# An antibody Fv against an ArnR1-like winged helix-turn-helix domain

The surface we are covering has a helical face, rich in tyrosine and arginine, and beside it a pair of strands joined by a loop of serine, glycine and arginine. It belongs to an ArnR1-like winged helix-turn-helix domain-containing protein from a Candidatus Bathyarchaeota archaeon.

The target: MRGGARREGTPRLDGLRRFLKAVKELGPTSVYHAARESGLPYITAYRYTRYCLEKGLMASLRESGRGSLQLILTERGQKLLEALKALAAPEPAA

The starting Fv: VH: QVQLQQSGAELARPGASVKLSCKASGYTIAYFPMSWVKQRTGQGLEWIGENAIFLDFTYHNEKFRGKATLTADKSSSTAYVQLSSLTSEDSAVYFCARVFPELGLDYWGQGTLVTVSA VL: DVLMTQTPLSLPVSLGDQASISCRSSQSLLDKYGDNLLEWYLQKPGQSPKLLIYKASNRASGVPDRFSGSGSGTDFTLKISRVEAEDLGVYYCFQSKKNPLTFGGGTKLEIK

Structure prediction before any mutation:
């Protein structure tokens, strides 16, 4: 039953972890720069942004100019990032 | 193929309002902001504002606050600009243009002519 | 507001010539990532504008390599190495760093 997954609104856990990490490290940051840092295609990063804003995992800071949406992690987003890092626990401290 | 199809020309009297439409196809309108640009006959380009459609938020050129209202209907894939309290200074071609963040206005509509005359 | 000053206002050329258009901003367009938020657009007669260059020096998709952008901070240049008939029209620079976003006054590239 591999071909039936059409859920583009719910992030994949590995991509979400990378996206949350990128926003934490870069923040405040744009969707474009967070996408580049996380290795996500831009459209995927935009969908993750919608999800994270809706779930209270990120907040936006609005600045002047194009692409003025600046993302930061909320406390809830920080906790999710820590949980997702724990699920990827085989990562050594190198 | 991304296309922005704008509504037809408008002839209006001073003091009226008009609502111009810009129908998007070939992409999901909610993921990209939409800019609106004014061009008076034989003159340059002037940025009106940008509707960050996903956020339901508008970045206004303050010159156009109260004059131009930017909205969108995601279900019909259509963006709008409503121009209120029209004067002859509002006679112009109005373009919609998709914003690809960090790059630019990568697709433009064909423009809608608004003529305001007594 | 960021004032965008283009020179010249009109640039008559012969086909095959190099053309050079200047754009100066009243404030730096360099963002915190080191990108210059400056774009170039061409509006051919009777048409909508078309994106040529973004971030001062990157050609948009489908733009011939005879177009090149350069500059940083407040001084920017668009060059066309060999002008073709399809390049005629009005060129606008545009800053996307600070609201209100602003265009330059335009440079008309024309034959003569």
């Amino acid at each position: 039953m591999r071909g039936g997954a059409r859920r583009e609104g719910t992030p994949r856990l590995d991509g979400l972890r990378r996206f949350l990490k990128a926003v934490k490290e870069l923040g405040p940051t744009s969707v474009y720069h967070a996408a580049r840092e996380s290795g996500l295609p831009y459209i995927t990063a935009y969908r993750y942004t919608r999800y994270c804003l809706e779930k209270g995992l990120m907040a936006s800071l609005r600045e002047s100019g194009r692409g003025s949406l600046q993302l930061i992690l909320t406390e809830r987003g920080q906790k999710l990032l820590e949980a997702l890092k724990a699920l990827a626990a085989p990562e050594p401290a190198a | 193929q991304v296309q922005l199809q704008q509504s037809g020309a408008e002839l209006a009297r001073p003091g009226a309002s008009v609502k111009l439409s810009c129908k998007a196809s070939g992409y999901t309108i909610a993921y990209f902001p939409m800019s609106w640009v004014k061009q008076r006959t034989g003159q340059g380009l002037e940025w009106i504002g940008e509707n960050a459609i996903f956020l339901d938020f508008t970045y206004h050129n303050e010159k156009f606050r109260g004059k131009a209202t930017l909205t969108a209907d995601k279900s019909s894939s259509t963006a709008y600009v409503q121009l209120s309290s029209l004067t002859s200074e509002d006679s112009a071609v109005y373009f919609c243009a998709r914003v690809f963040p960090e790059l630019g206005l990568d697709y433009w509509g064909q423009g809608t002519l608004v003529t305001v005359s007594a | 507001d960021v004032l965008m000053t283009q020179t010249p206002l009109s640039l008559p050329v012969s086909l095959g010539d190099q053309a050079s258009i200047s754009c100066r901003s009243s404030q730096s367009l360099l963002d915190k990532y080191g990108d210059n938020l400056l774009e170039w657009y061409l509006q051919k007669p009777g048409q909508s504008p078309k994106l040529l260059i973004y971030k001062a020096s990157n050609r948009a998709s489908g733009v011939p390599d005879r177009f090149s952008g350069s500059g940083s901070g407040t001084d920017f240049t668009l060059k066309i190495s060999r002008v073709e008939a399809e390049d005629l029209g009005v060129y606008y620079c545009f800053q996307s760093k600070k609201n209100p976003l602003t265009f330059g006054g335009g440079t008309k590239l024309e034959i003569k």

Every structure and outcome here comes from computer prediction of the interface, and nothing is measured. H: and L: mark the antibody's heavy and light chains, each numbered sequentially, and unprefixed residues are the target's. We compare each mutant with the working design, the best one so far.

## Around CDR-H3

We begin with H:Leu103→Trp + L:Lys32→Val. The leucine grazes Arg66, and the lysine hydrogen-bonds to the backbone of Pro28. This mutant underperforms in silico, with no reliable placement on the target. Valine cannot donate that side-chain bond and tryptophan needs more room, so either could be responsible.

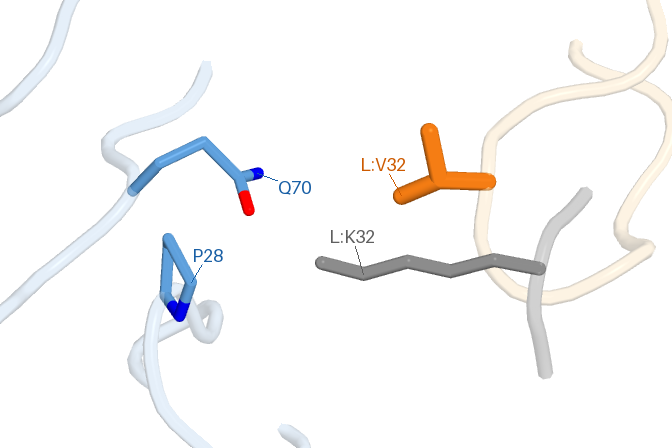
L:Lys32→Val near Pro28 and Gln70, with the old side chain gray, the new one orange and the target's residues blue. Throughout, dashed lines are the polar contacts of just the one model drawn; the discussion ignores those that don't recur across predictions.

In H:Glu50→Asn + H:Glu102→Lys, the first glutamate brushes Arg66 and Gly67, while the second rests on Tyr32. The pair underperforms in silico, and again the pose is uncertain. Both swaps make the binder more positive, which plausibly suits an arginine-rich surface poorly.

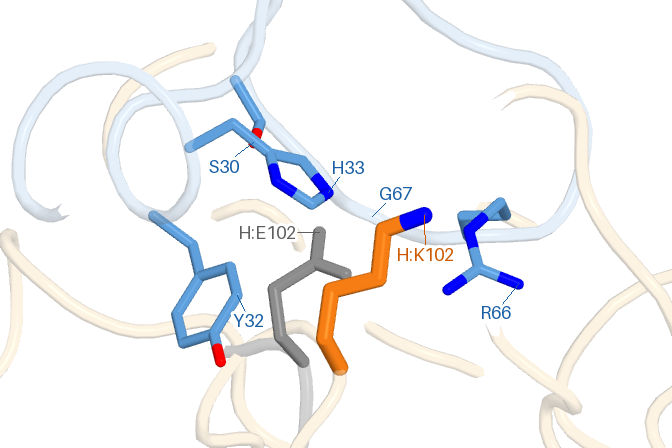
H:Glu102→Lys with Ser30, Tyr32, His33, Arg66 and Gly67.

## The helical face

H:Leu55→Met + H:Val99→Ile changes residues lying against Leu69 and Arg66, respectively. In silico, it comes out level with the working design. Each new hydrophobic side chain keeps its predecessor's partner, and we carry neither forward.

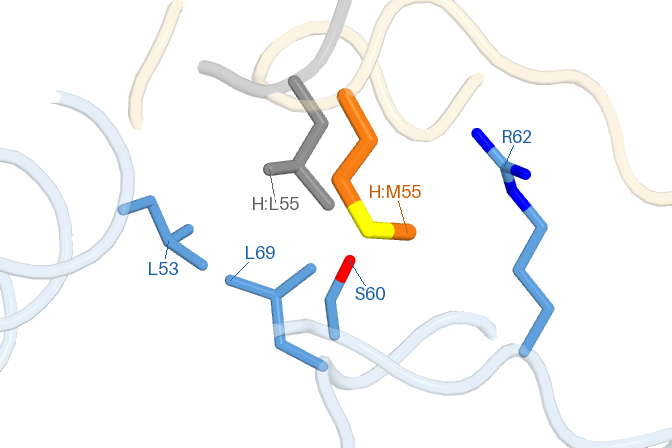
H:Leu55→Met with Leu53, Ser60, Arg62 and Leu69.

Now take H:Tyr31→Phe + L:Lys98→Phe. The tyrosine touches Ile43 and Arg47 and hydrogen-bonds to the latter; the lysine skims Ser64 and Gly65. The computed result is about the same. H:Phe31 keeps the packing without the bond, suggesting that the hydroxyl matters little in this pose, and L:Phe98 hardly reaches Gly65. The starting design stays.

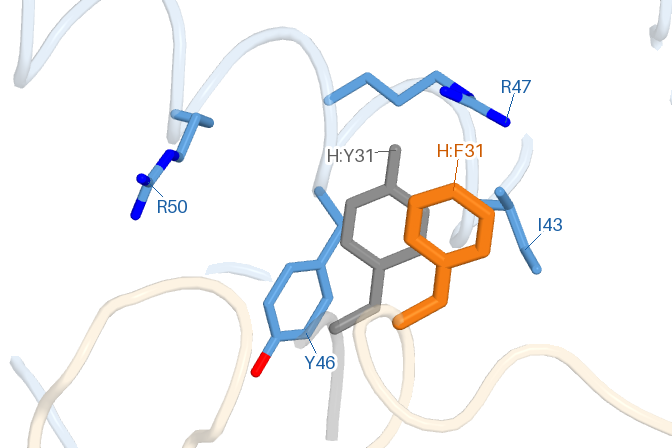
H:Tyr31→Phe with Ile43, Tyr46, Arg47 and Arg50.

Methionine returns in H:Leu55→Met + H:Pro101→Glu, where the leucine meets Leu69 and the proline meets Tyr42. This mutant far outperforms the start in silico and becomes the working design. H:Met55 now reaches Tyr46, Thr49 and Arg50 as well as Leu69. H:Glu101 stays on Tyr42, joined by H:Glu102, and H:Leu103 finds Tyr32. Since methionine brought no evident gain earlier, I suspect the glutamate or the combination: replacing proline may let CDR-H3 settle differently.

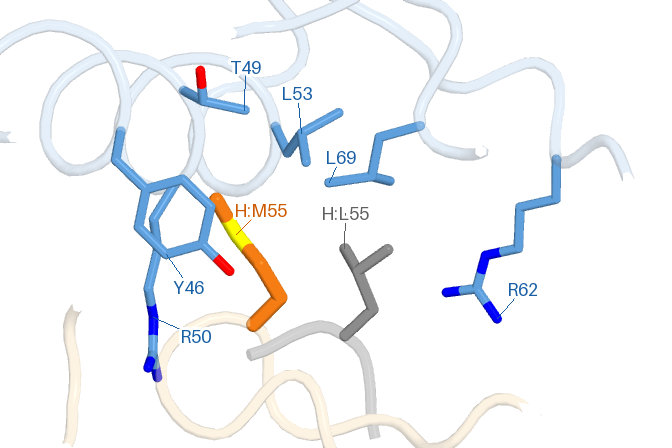
H:Leu55→Met with Tyr46, Thr49, Arg50, Leu53, Arg62 and Leu69.

With H:Glu101→Trp + L:Lys97→His, we replace that glutamate on Tyr42 and a lysine at the fringe of Ser64 and Gly65. The mutant underperforms by a wide margin in silico and has no dependable pose. A bulky ring may crowd CDR-H3, though we cannot clear the histidine.

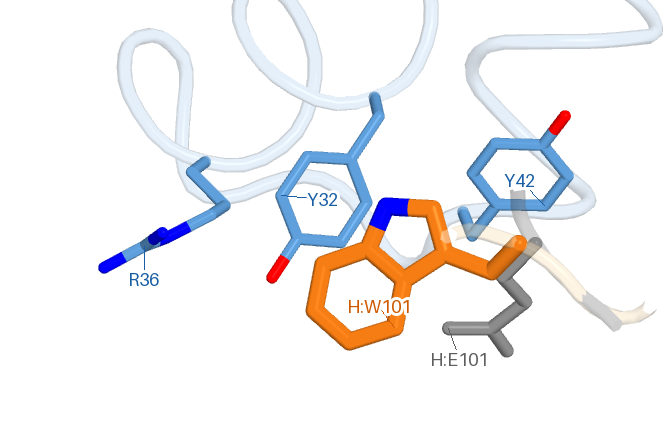
H:Glu101→Trp laid onto the earlier design's pose, with Tyr32, Arg36 and Tyr42.

## Arg50 and the Ser64 loop

H:Ala30→Glu + L:Asn99→Thr involves an alanine just touching Tyr46 and an asparagine against Ser64. In silico it outperforms the working design by a long way, and we keep both swaps. H:Glu30 forms a salt bridge with Arg50. L:Thr99 hydrogen-bonds to Ser64 through its own backbone, and also to the backbone of Gly65.

The pose shifts too. H:Tyr31 gains a backbone bond to Tyr42 and H:Phe54 gains Thr49, while both leave Arg47 and H:Met55 leaves Tyr46. New polar anchors at separate ends of the site probably explain the gain, but we cannot divide the credit.

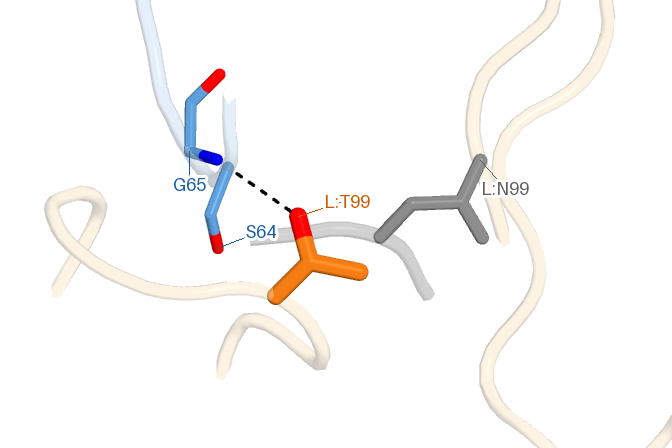
L:Asn99→Thr with Ser64 and Gly65.

Next is H:Phe54→Leu + L:Lys98→Thr. The phenylalanine lies among Tyr46, Thr49, Arg50 and Leu69, with a backbone bond to Arg50; the lysine remains marginal to Ser64 and Gly65. Here the mutant heavily underperforms in silico. H:Leu54 retains only the packing on Tyr46 and Arg50, and H:Tyr31, H:Phe100 and H:Glu101 lose contacts. With L:Thr98 still peripheral, poorer filling by leucine is the likelier cause.

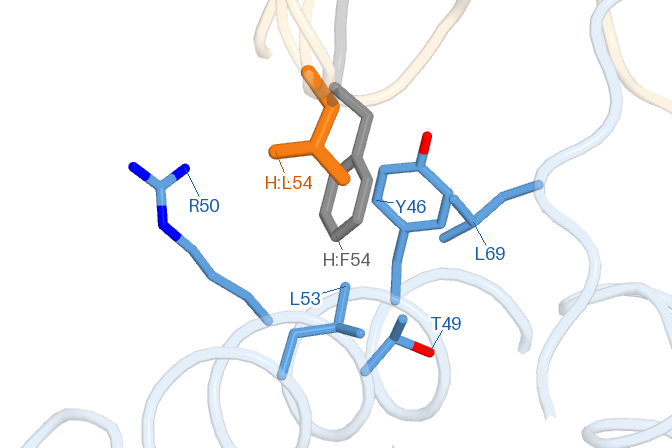
H:Phe54→Leu with Tyr46, Thr49, Arg50, Leu53 and Leu69.

## The CDR-H1 and CDR-L1 tyrosines

Consider H:Tyr31→Phe + L:Tyr33→Arg. The heavy-chain tyrosine packs against Ile43 and Tyr46, its backbone bonded to Tyr42. The light-chain one bonds to Thr29 and leans on His33. Together the swaps underperform sharply in silico. H:Phe31 adds Arg47 but loses the Tyr42 bond, and L:Arg33 bonds to His33 in place of Thr29. Despite some gains elsewhere, H:Tyr59 lets go of Ser68. Phenylalanine was tolerated before, which points toward the arginine, although the pose has since moved.

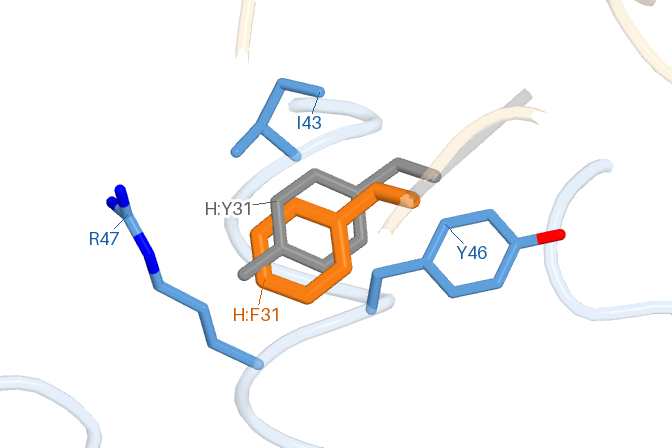
H:Tyr31→Phe with Ile43, Tyr46 and Arg47.

H:Tyr31→Ser + H:Phe57→Glu replaces that same heavy-chain tyrosine and a phenylalanine resting on Arg62. This one severely underperforms in silico, and no convincing pose emerges. Glutamate could in principle pair with Arg62, but losing both rings probably removes too much packing.

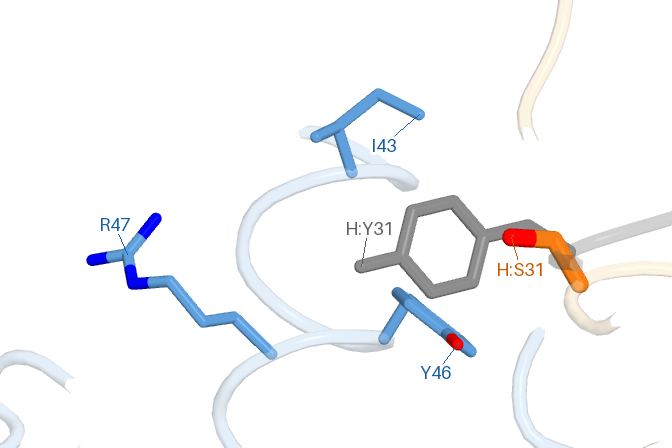
H:Tyr31→Ser with Ile43, Tyr46 and Arg47.

## The CDR-H3 and CDR-L3 loops

In H:Glu102→Pro + L:Lys97→Arg, the glutamate both packs against and bonds to Tyr32, while the lysine grazes Ser64, Gly65 and Arg66. The mutant outperforms in silico and takes over as the working design. H:Pro102 keeps only the packing, and L:Arg97 stays peripheral. Elsewhere, H:Tyr59 gains Arg62, L:Lys32 forms a salt bridge with Glu63, and L:Tyr33 bonds to the Ser30 backbone, though H:Phe100 leaves Tyr32. The benefit seems indirect, perhaps from proline stiffening the loop.

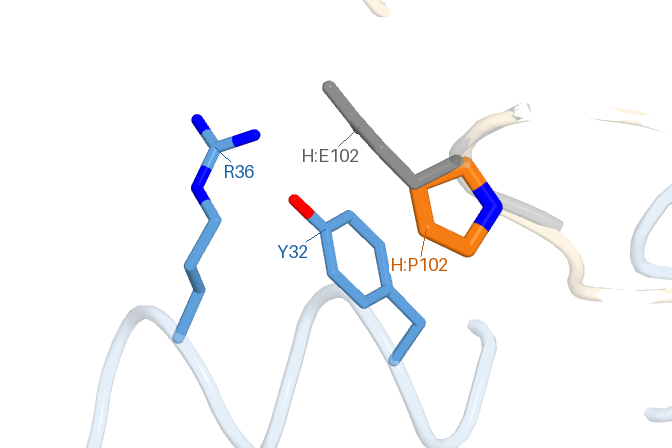
H:Glu102→Pro with Tyr32 and Arg36.

H:Phe54→Thr + L:Thr99→Tyr revisits the ring among Tyr46, Thr49, Arg50 and Leu69, and the threonine bonded to Ser64 and Gly65. In silico, it greatly underperforms. L:Tyr99 preserves those bonds and adds packing as far as Ser68, but H:Thr54 holds only Tyr46. As with leucine, the smaller side chain at H:54 looks costly.

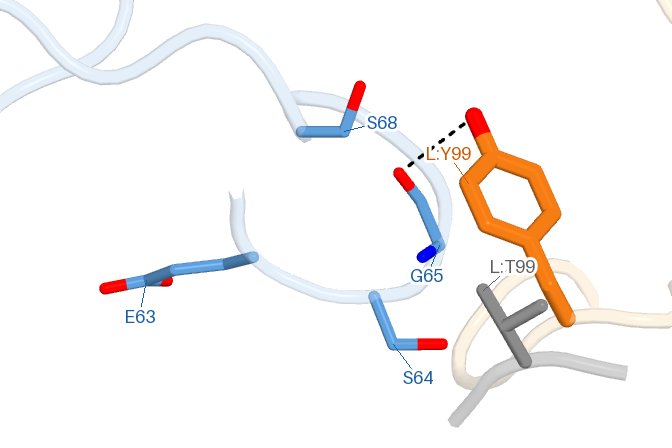
L:Thr99→Tyr with Glu63, Ser64, Gly65 and Ser68.

## Arg66 and the flanking aromatics

For H:Tyr31→Trp + L:Ser96→Glu, we start with tyrosine on Ile43 and Tyr46, and serine against Arg66, bonded backbone to backbone. The mutant underperforms in silico. Yet H:Trp31 extends to Arg47 and Arg50, and both L:Glu96 and H:Glu50 form salt bridges with Arg66. Meanwhile, L:Glu39 loses its own bridge to that arginine, and H:Glu101 leaves Gly67. The acids may be competing, though the contacts do not fully explain the result.

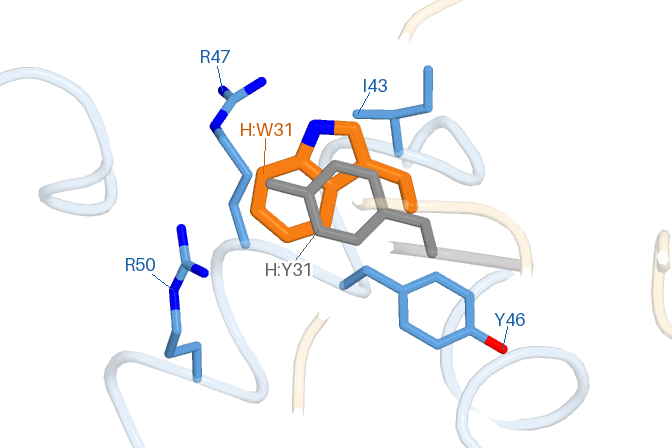
H:Tyr31→Trp with Ile43, Tyr46, Arg47 and Arg50.

L:Tyr33→Asp + L:Phe94→Tyr changes the tyrosine that bonds to Thr29 and Ser30 and lies on His33, plus a phenylalanine barely reaching Arg66. It underperforms markedly in silico. L:Asp33 offers just a bond to His33, the L:Lys32 bridge to Glu63 disappears, and L:Tyr94 stays marginal. Like arginine, aspartate seems unable to reproduce the tyrosine's combination of packing and bonding.

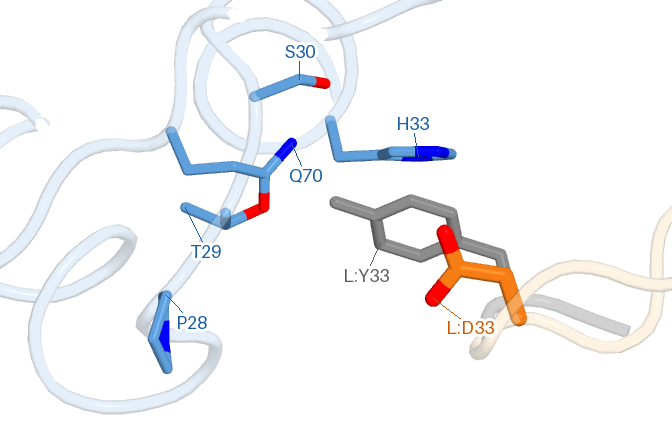
L:Tyr33→Asp with Pro28, Thr29, Ser30, His33 and Gln70.

In H:Phe54→Tyr + L:Asp35→Glu, the phenylalanine again spans Tyr46, Thr49, Arg50 and Leu69, and the aspartate brushes His33. The pair underperforms in silico. H:Tyr54 keeps only Leu69, L:Glu35 makes no lasting contact, and H:Tyr31 picks up Arg47. The added hydroxyl may not fit, so a ring alone appears insufficient.

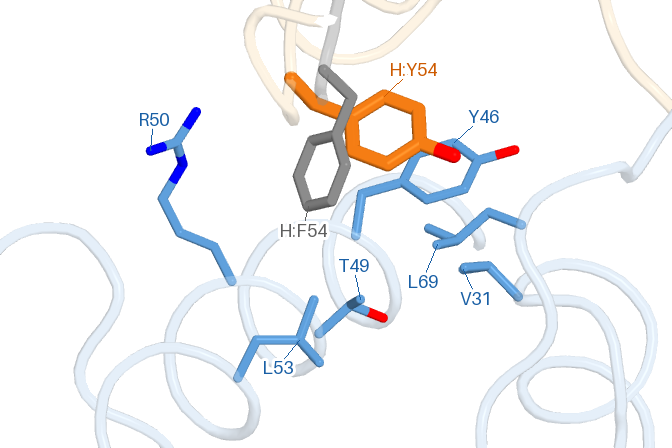
H:Phe54→Tyr with Val31, Tyr46, Thr49, Arg50, Leu53 and Leu69.

## What this surface asks of a binder

The best design carries H:Ala30→Glu + H:Leu55→Met + H:Pro101→Glu + H:Glu102→Pro + L:Lys97→Arg + L:Asn99→Thr. It far outperforms the start in silico, with a confidently predicted interface.

Its sequence: VH: QVQLQQSGAELARPGASVKLSCKASGYTIEYFPMSWVKQRTGQGLEWIGENAIFMDFTYHNEKFRGKATLTADKSSSTAYVQLSSLTSEDSAVYFCARVFEPLGLDYWGQGTLVTVSA VL: DVLMTQTPLSLPVSLGDQASISCRSSQSLLDKYGDNLLEWYLQKPGQSPKLLIYKASNRASGVPDRFSGSGSGTDFTLKISRVEAEDLGVYYCFQSRKTPLTFGGGTKLEIK

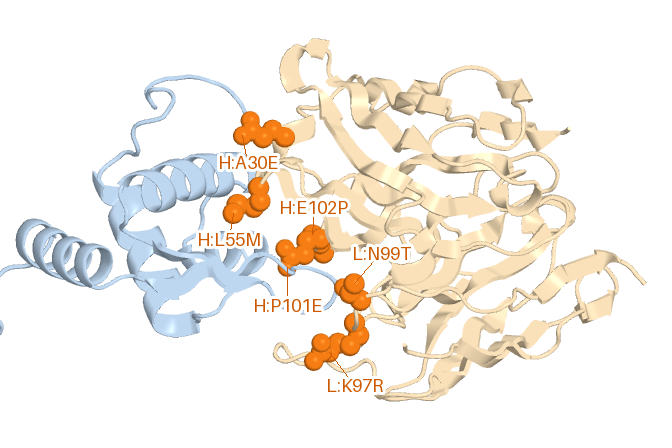
The whole final complex, with the target pale blue, the binder pale orange and side chains that differ from the start as orange spheres.

Remembering that the swaps came in pairs, the predictions favor well-fitted rings: phenylalanine at H:54 among Tyr46, Thr49, Arg50 and Leu69, tyrosine at H:31 against Ile43 and Tyr46, and tyrosine at L:33 beside Thr29, Ser30 and His33. H:Met55 covers Leu69, while H:Phe57 and H:Tyr59 cover Arg62.

They also favor well-placed polar partners: H:Glu30 for Arg50, L:Glu39 for Arg66, L:Lys32 for Pro28 and Glu63, and backbone bonds from L:Ser96 and L:Thr99 to the Ser64–Arg66 loop. Against Tyr32, the preferred CDR-H3 pairing is H:Glu101 with H:Pro102.

What they discourage is shrinking those rings or trading them for charges, adding a hydroxyl at H:54, putting tryptophan or lysine at the CDR-H3 positions tried, and crowding Arg66 with another acid.